# Substitutions in a minibinder against an ArsC family transcriptional regulator

The target is an ArsC family transcriptional regulator from Chlamydiia.

Target sequence: MKLYVYDKCSTCKKAISFLKRIECEVIIENIKKNPPTEDELFAMLTFFNGNKKKLINTSGLLYKELNLKEKIETMETKELISLLSKNGMLIKRPFLISQNRGLVGFKEEEWQQFFKPKLRP

Starting binder sequence: HHHHEEEEEEEERMRRVRELMRAMRDFRKAEKKALELARKGDPDADKIIAEMEQKAKENKGTLPGEYYEYKSEKLKKKVEEIRKELAQQ

Here is the predicted structure of the unmutated complex.
């Protein structure tokens, strides 16, 4: 399991602290220097049912400079994946990914639910 | 029933995840083989690329199909680069 973070990101620090509290070991990557791969981005997009906006950091300068708010709905998937893989600061962080699931951003409740196994009926 | 709808949505989501994971596994195997063949100067690398392009067409309109299309385009460029390097010998 990998966690992509940015050094000065307070929500990323909360995610790291959460993982330490539950004793979950992860590979930590710098999202700016080593962004998620194209495969990891395709996987995350699939985890969120093709919802392109979920993957994007909408509060950053590059989001505004590229005018992505107006472009997201008509942008092809391959165009978005290529853009994000080259621009880690555009990617929603913290970015937590395993082989078959993942999370973007940090909310305590979402992370608690993610790490709780589903009980068999 | 809300419970039945949620279960069906989760099952459909997991099916889509499995389909993408299969596509990624299949493509990684094909890519490794195509690059190996290209480094040997073997033209069969083109056959592998054509097979991946066909998978993109068969899965048109899905995330696996978009994955095959995008990754095949990149693989084709990688093979072309290898061939240019070999031709300069």
């Amino acid at each position: 399991m990998k966690l992509y973070v940015y050094d000065k990101c307070s929500t990323c620090k909360k995610a790291i602290s959460f993982l330490k509290r539950i004793e979950c070991e992860v590979i930590i990557e710098n999202i700016k220097k080593n962004p998620p791969t194209e495969d990891e981005l395709f996987a995350m997009l699939t985890f969120f049912n093709g919802n392109k906006k979920k993957l994007i950091n909408t509060s950053g300068l590059l989001y505004k400079e590229l005018n992505l708010k107006e472009k997201i709905e008509t942008m092809e998937t391959k165009e978005l994946i290529s853009l994000l893989s080259k621009n880690g600061m555009l990617i929603k962080r913290p970015f937590l990914i395993s082989q078959n699931r993942g999370l973007v951003g940090f909310k305590e409740e979402e992370w608690q639910q993610f790490f709780k196994p589903k009980l068999r009926p | 029933h809300h419970h039945h709808e949620e279960e069906e949505e989760e099952e459909e989501r997991m099916r889509r995840v499995r389909e993408l994971m299969r596509a990624m596994r299949d493509f990684r195997k094909a890519e490794k083989k195509a690059l190996e063949l290209a480094r040997k100067g073997d033209p069969d690398a083109d056959k592998i690329i054509a097979e991946m392009e066909q998978k993109a067409k068969e899965n048109k309109g899905t995330l696996p199909g978009e994955y095959y299309e995008y990754k095949s385009e990149k693989l084709k460029k990688k093979v072309e680069e290898i061939r240019k390097e070999l031709a300069q010998q």

All structures and binding outcomes described here are computed predictions, not measurements.

1. In the M21V mutant, predicted binding is weaker than in the starting design, which remains the template for the next substitution. M21, on binder helix 1, rests against target A43, whereas valine loses that contact and only grazes target Q99. The short, branched side chain probably cannot span the gap that methionine fills.

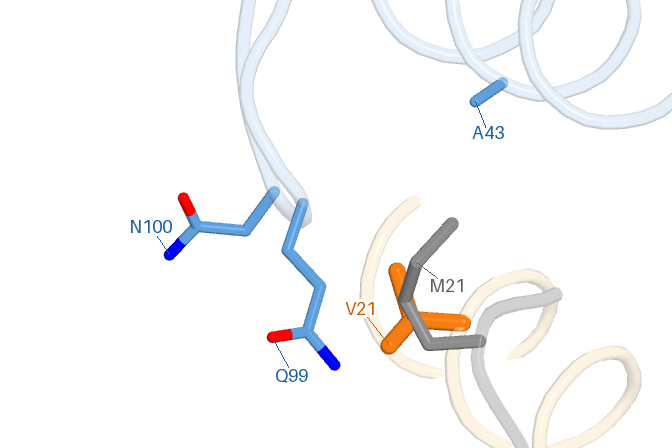
M21V near target A43, Q99 and N100, with the old side chain in gray, the new one in orange and target residues in blue. Throughout, dashed lines are the polar contacts of just the one model drawn; the text counts only contacts that most of the models share.

2. In terms of predicted binding, R28Y is neither a gain nor a loss relative to the template. R28, on binder helix 1, forms a salt bridge with target D39. Tyrosine finds no lasting partner, and the bridge from binder K71 to target E38 also disappears. These charge pairs seem dispensable here, perhaps because other binder residues still engage both acids. The template keeps R28.

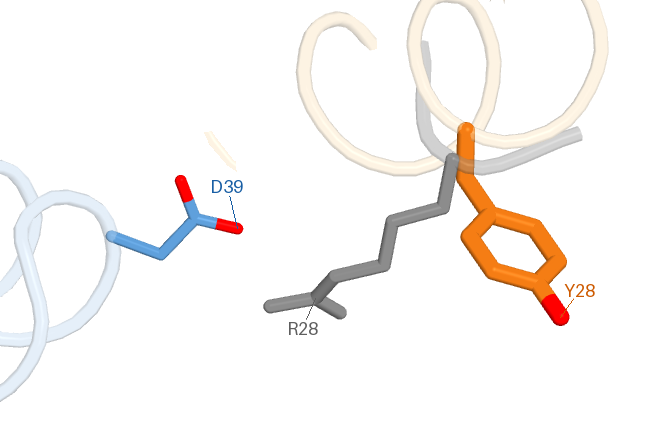
R28Y shown with target D39.

3. Introduced into the template, L63M produces a predicted gain in binding. Leucine at this position on binder helix 3 lies against target L45 and T46; methionine keeps L45 and trades T46 for F42. Binder Y70 also picks up target I81, while binder E66 loses its hydrogen bond to target T77 and binder E73 its salt bridge to target K78. Fitting a flexible, nonpolar chain against the aromatic ring plausibly outweighs those polar losses. L63M is carried forward.

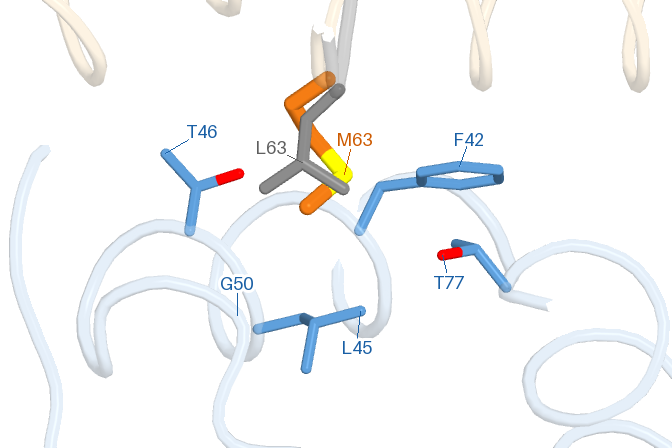
L63M among target F42, L45, T46, G50 and T77.

4. In the E9P mutant, modelled binding is about as strong as in the template. Neither residue makes a steady target contact from this site early in binder helix 1, although binder R13 loses its contact with target N49. Proline usually disrupts helices, but may be tolerated here because it lies ahead of the main binding segment. It is not retained.

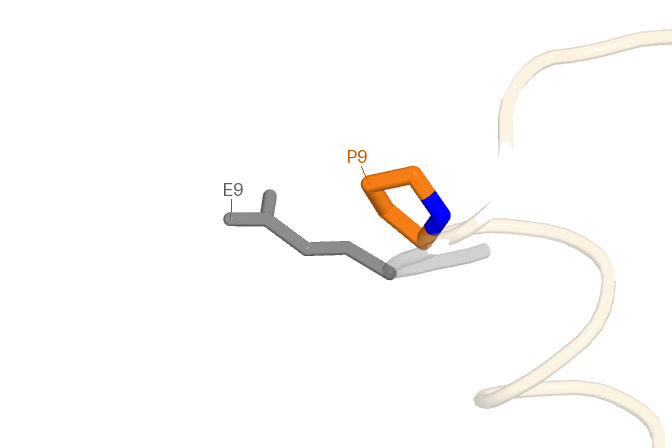
E9P on the binder, with no target residue near enough to be drawn.

5. For predicted binding, M21F is neither an advance nor a setback. Methionine touches only target A43, while phenylalanine keeps that contact and extends to target F47 and Q99. The bridge between binder E73 and target K78 also returns. The contacts do not explain why this broader footprint brings no benefit, and the template keeps M21.

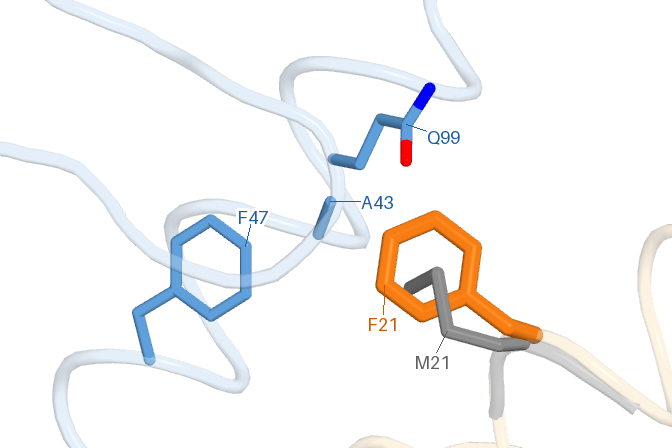
M21F beside target A43, F47 and Q99.

6. Placed in the template, M24K produces a large loss in predicted binding and is discarded. M24, on binder helix 1, sits against target D39 and A43; lysine keeps only D39 and forms no salt bridge with it. Binder L20, M21 and Y70 also lose their respective contacts with target F42, A43 and I81, though binder E73 regains target K78. A likely cause is that a charged group is costly to bury here and unsettles the surrounding nonpolar packing.

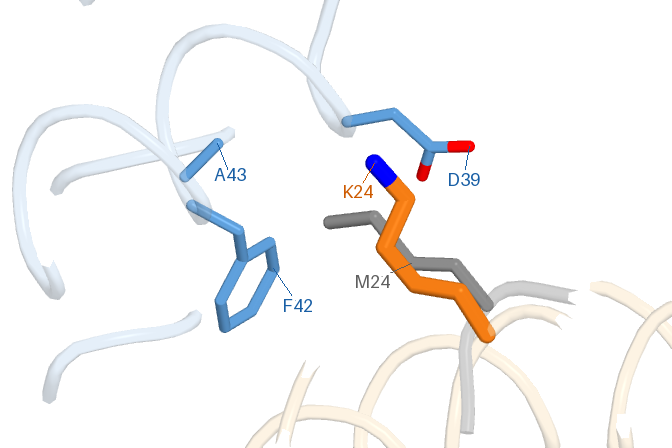
M24K with target D39, F42 and A43.

7. In the E66I mutant, binding is predicted to be stronger than in the template. E66, on binder helix 3, leans on target T77 but has lacked its hydrogen bond since L63M. Isoleucine keeps that contact and adds target F42, and the bridge from binder E73 to target K78 re-forms. A nonpolar side chain probably suits the edge of this aromatic patch better than an unpaired carboxylate does. E66I joins L63M in the template.

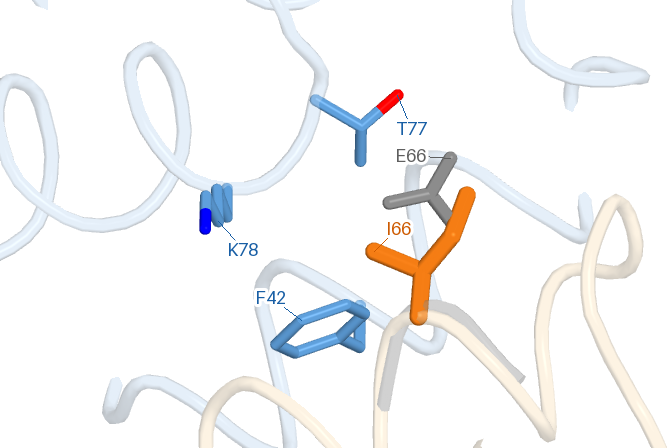
E66I next to target F42, T77 and K78.

8. In terms of computed binding, M21F, now tested alongside E66I, is neither better nor worse than the template. The ring again adds target F47 and Q99 to methionine's contact with A43, and binder E69 gains packing against target K78. Taken with M21V, this suggests that reaching target A43 matters and that further bulk adds little. M21 stays.

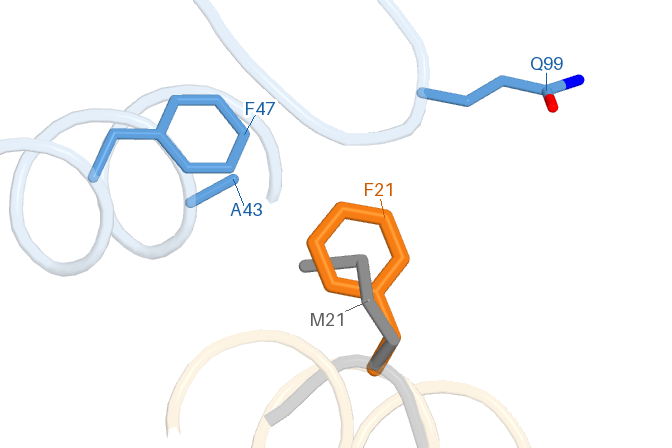
M21F with target A43, F47 and Q99 drawn around it.

9. Introduced into the template, K74R produces no net change in expected binding. K74, on binder helix 3, both lies against target E38 and forms a salt bridge with it; arginine preserves just the bridge. Either positive side chain appears adequate opposite this acid, and lysine is kept.

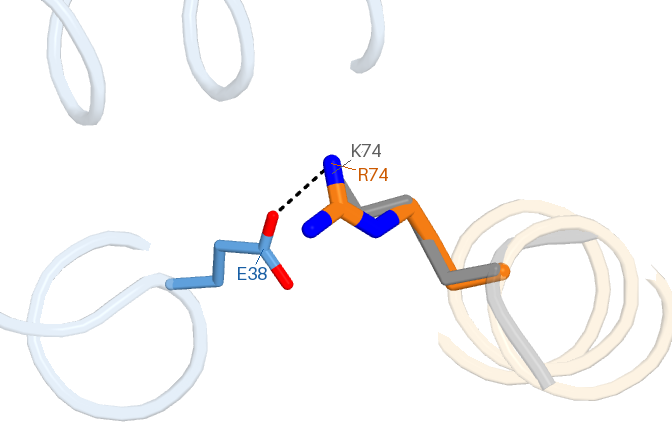
K74R shown with target E38.

10. In the Q88A mutant, the predicted hold on the target is about as strong as in the template. Position 88 is at the far end of binder helix 3, where neither side chain engages the target. Binder M24 loses contact with target F42 and A43 in this model, a distant change with no evident cause or cost. The substitution is not carried forward.

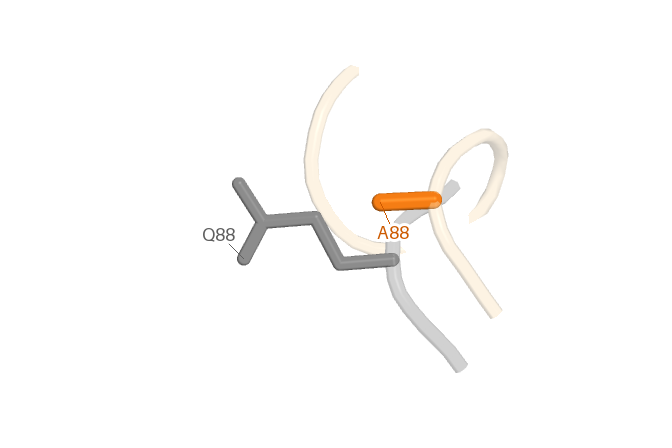
Q88A on the binder, with no target residue within drawing range.

11. For modelled binding, A56G is neither a gain nor a loss. The site is on binder helix 2 and has no stable target contact before or after. Glycine tends to loosen a helix, and the bridge from binder E73 to target K78 drops out, yet neither seems to matter much here. The template keeps A56.

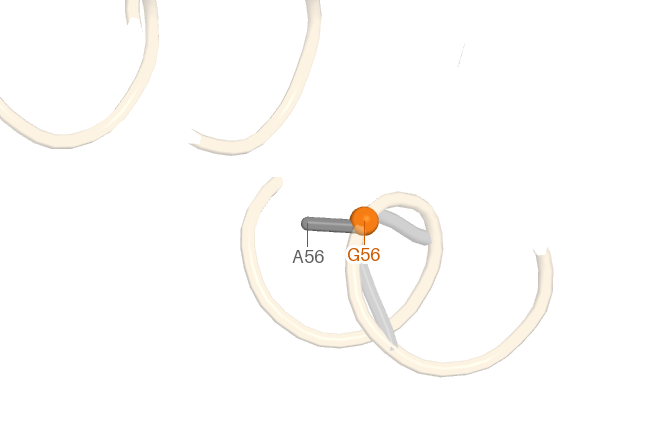
A56G in close-up, with no target residue close enough to show.

12. Made in the template, E69K produces a loss in predicted binding. E69, on binder helix 3, forms a salt bridge with target K78. Lysine has no steady contact, and the neighboring bridge from binder E73 to the same target residue goes too. Since A56G sheds the E73 bridge without penalty, the likelier cause is the exchange of attraction for repulsion at position 69. E69 is retained.

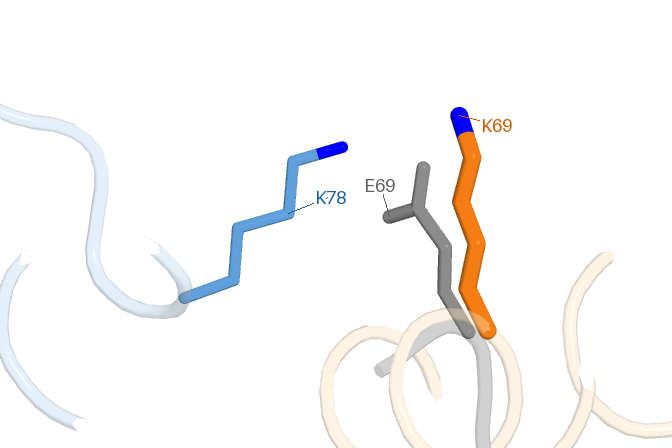
E69K shown with target K78.

13. In the L20K mutant, predicted binding is far weaker than in the template. L20, on binder helix 1, nestles against target F42 and T46, and lysine holds only T46. Binder V17, M24 and I66 also part from target N100, D39 and F42 respectively, although binder M21 gains target F47. Putting a charge into the nonpolar center appears to disturb packing from both contacting helices. L20 stays.

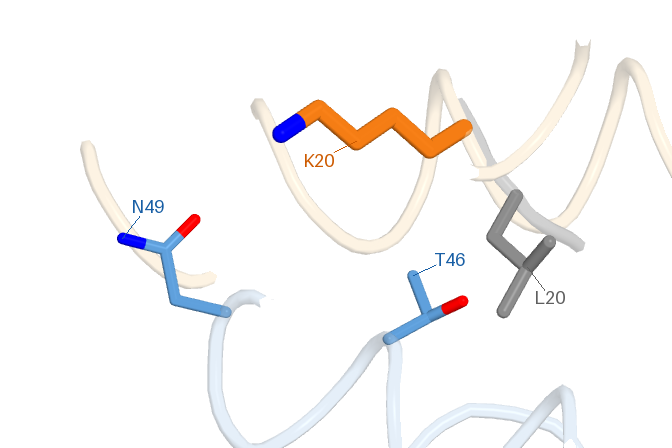
L20K near target T46 and N49, with the old binder superimposed on the new pose.

14. In terms of expected binding, R16Y is a step backward from the template and is dropped. R16, on binder helix 1, makes a hydrogen bond to target N49. Tyrosine gives that up and merely brushes target T46, while binder V17 loses target N100. Arginine's long, flexible chain probably places a donor where the rigid ring cannot.

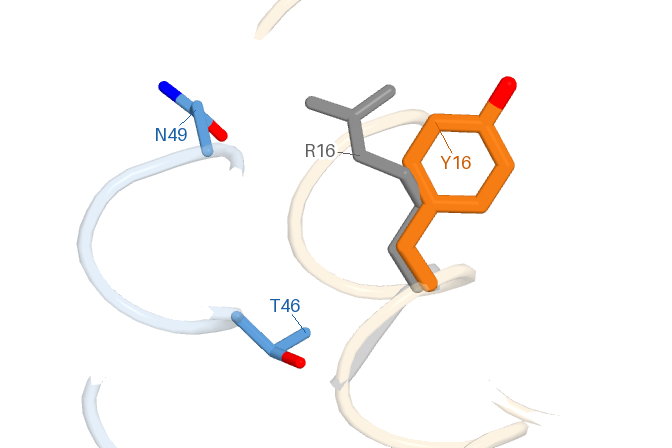
R16Y beside target T46 and N49.

15. Introduced into the template, L20P produces a large predicted loss in binding and is not kept. Like lysine, proline retains leucine's contact with target T46 but not with F42. Binder R16 gains packing against target N49, and binder Y70 loses target S82. Proline may also distort the helix, but the loss shared by both position 20 mutants points to nonpolar contact with target F42 as the important feature.

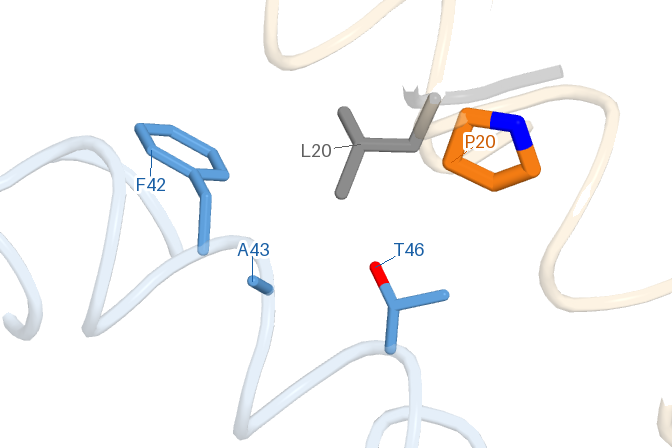
L20P with target F42, A43 and T46.

16. In the M24Y mutant, computed binding is far weaker than in the template, where M24 touches target D39, F42 and A43. Tyrosine hydrogen-bonds to the backbone of target D39 and A43, but packs only against D39. Target A43 also exchanges its contact with binder M21 for one with binder L20. As with M24K, a polar-tipped side chain seems a poor replacement for methionine's pliable, nonpolar fit, even with new hydrogen bonds. M24 stays.

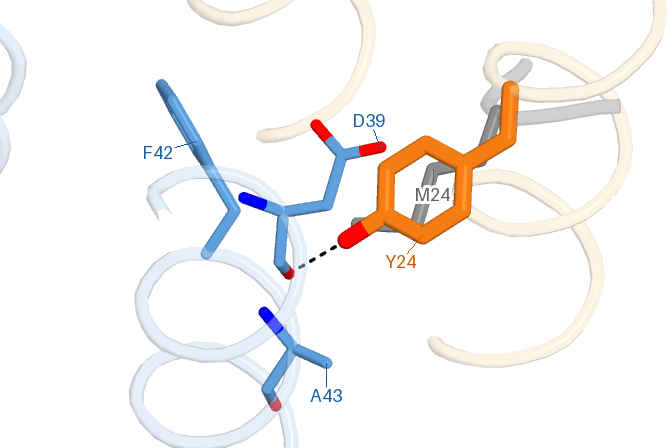
M24Y alongside target D39, F42 and A43.

The best design overall is L63M/E66I. It is predicted to bind far better than the starting design, and its interface is modelled with confidence.

Final binder sequence: HHHHEEEEEEEERMRRVRELMRAMRDFRKAEKKALELARKGDPDADKIIAEMEQKAKENKGTMPGIYYEYKSEKLKKKVEEIRKELAQQ

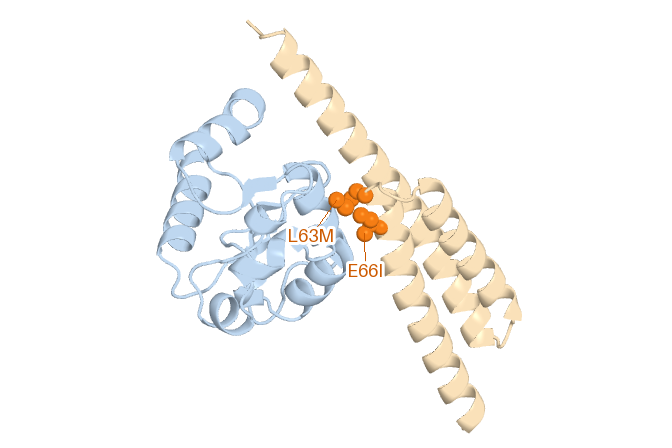
The whole final complex, with the target in pale blue, the binder in pale orange and the L63M/E66I side chains as orange spheres.

The predictions favor a binder that surrounds target F42 with nonpolar side chains: L20 and M24 from helix 1, and M63, I66 and the rings of Y67 and Y70 from helix 3. Both retained substitutions add contact with this target residue. Of the residues tested, leucine is preferred at binder position 20 and methionine at 24. Binder position 21 appears to need enough length to reach target A43, which methionine and phenylalanine supply about equally well.

Around that center, the models favor a long hydrogen-bond donor at binder position 16 for target N49, and an acid at 69 facing target K78. Target E38 and D39 are met by hydrogen bonds from binder Y70 and Y67, which are untested by substitution, and by positive side chains that allow some latitude: binder position 74 accepts lysine or arginine, and the salt bridge from 28 can be spared.

The changes to avoid, on these predictions, are charge or proline at binder position 20, charged or bulky polar groups at 24, a short side chain at 21, tyrosine at 16 and a positive charge at 69. Substitutions away from the interface, at binder positions 9, 56 and 88, bring no predicted benefit.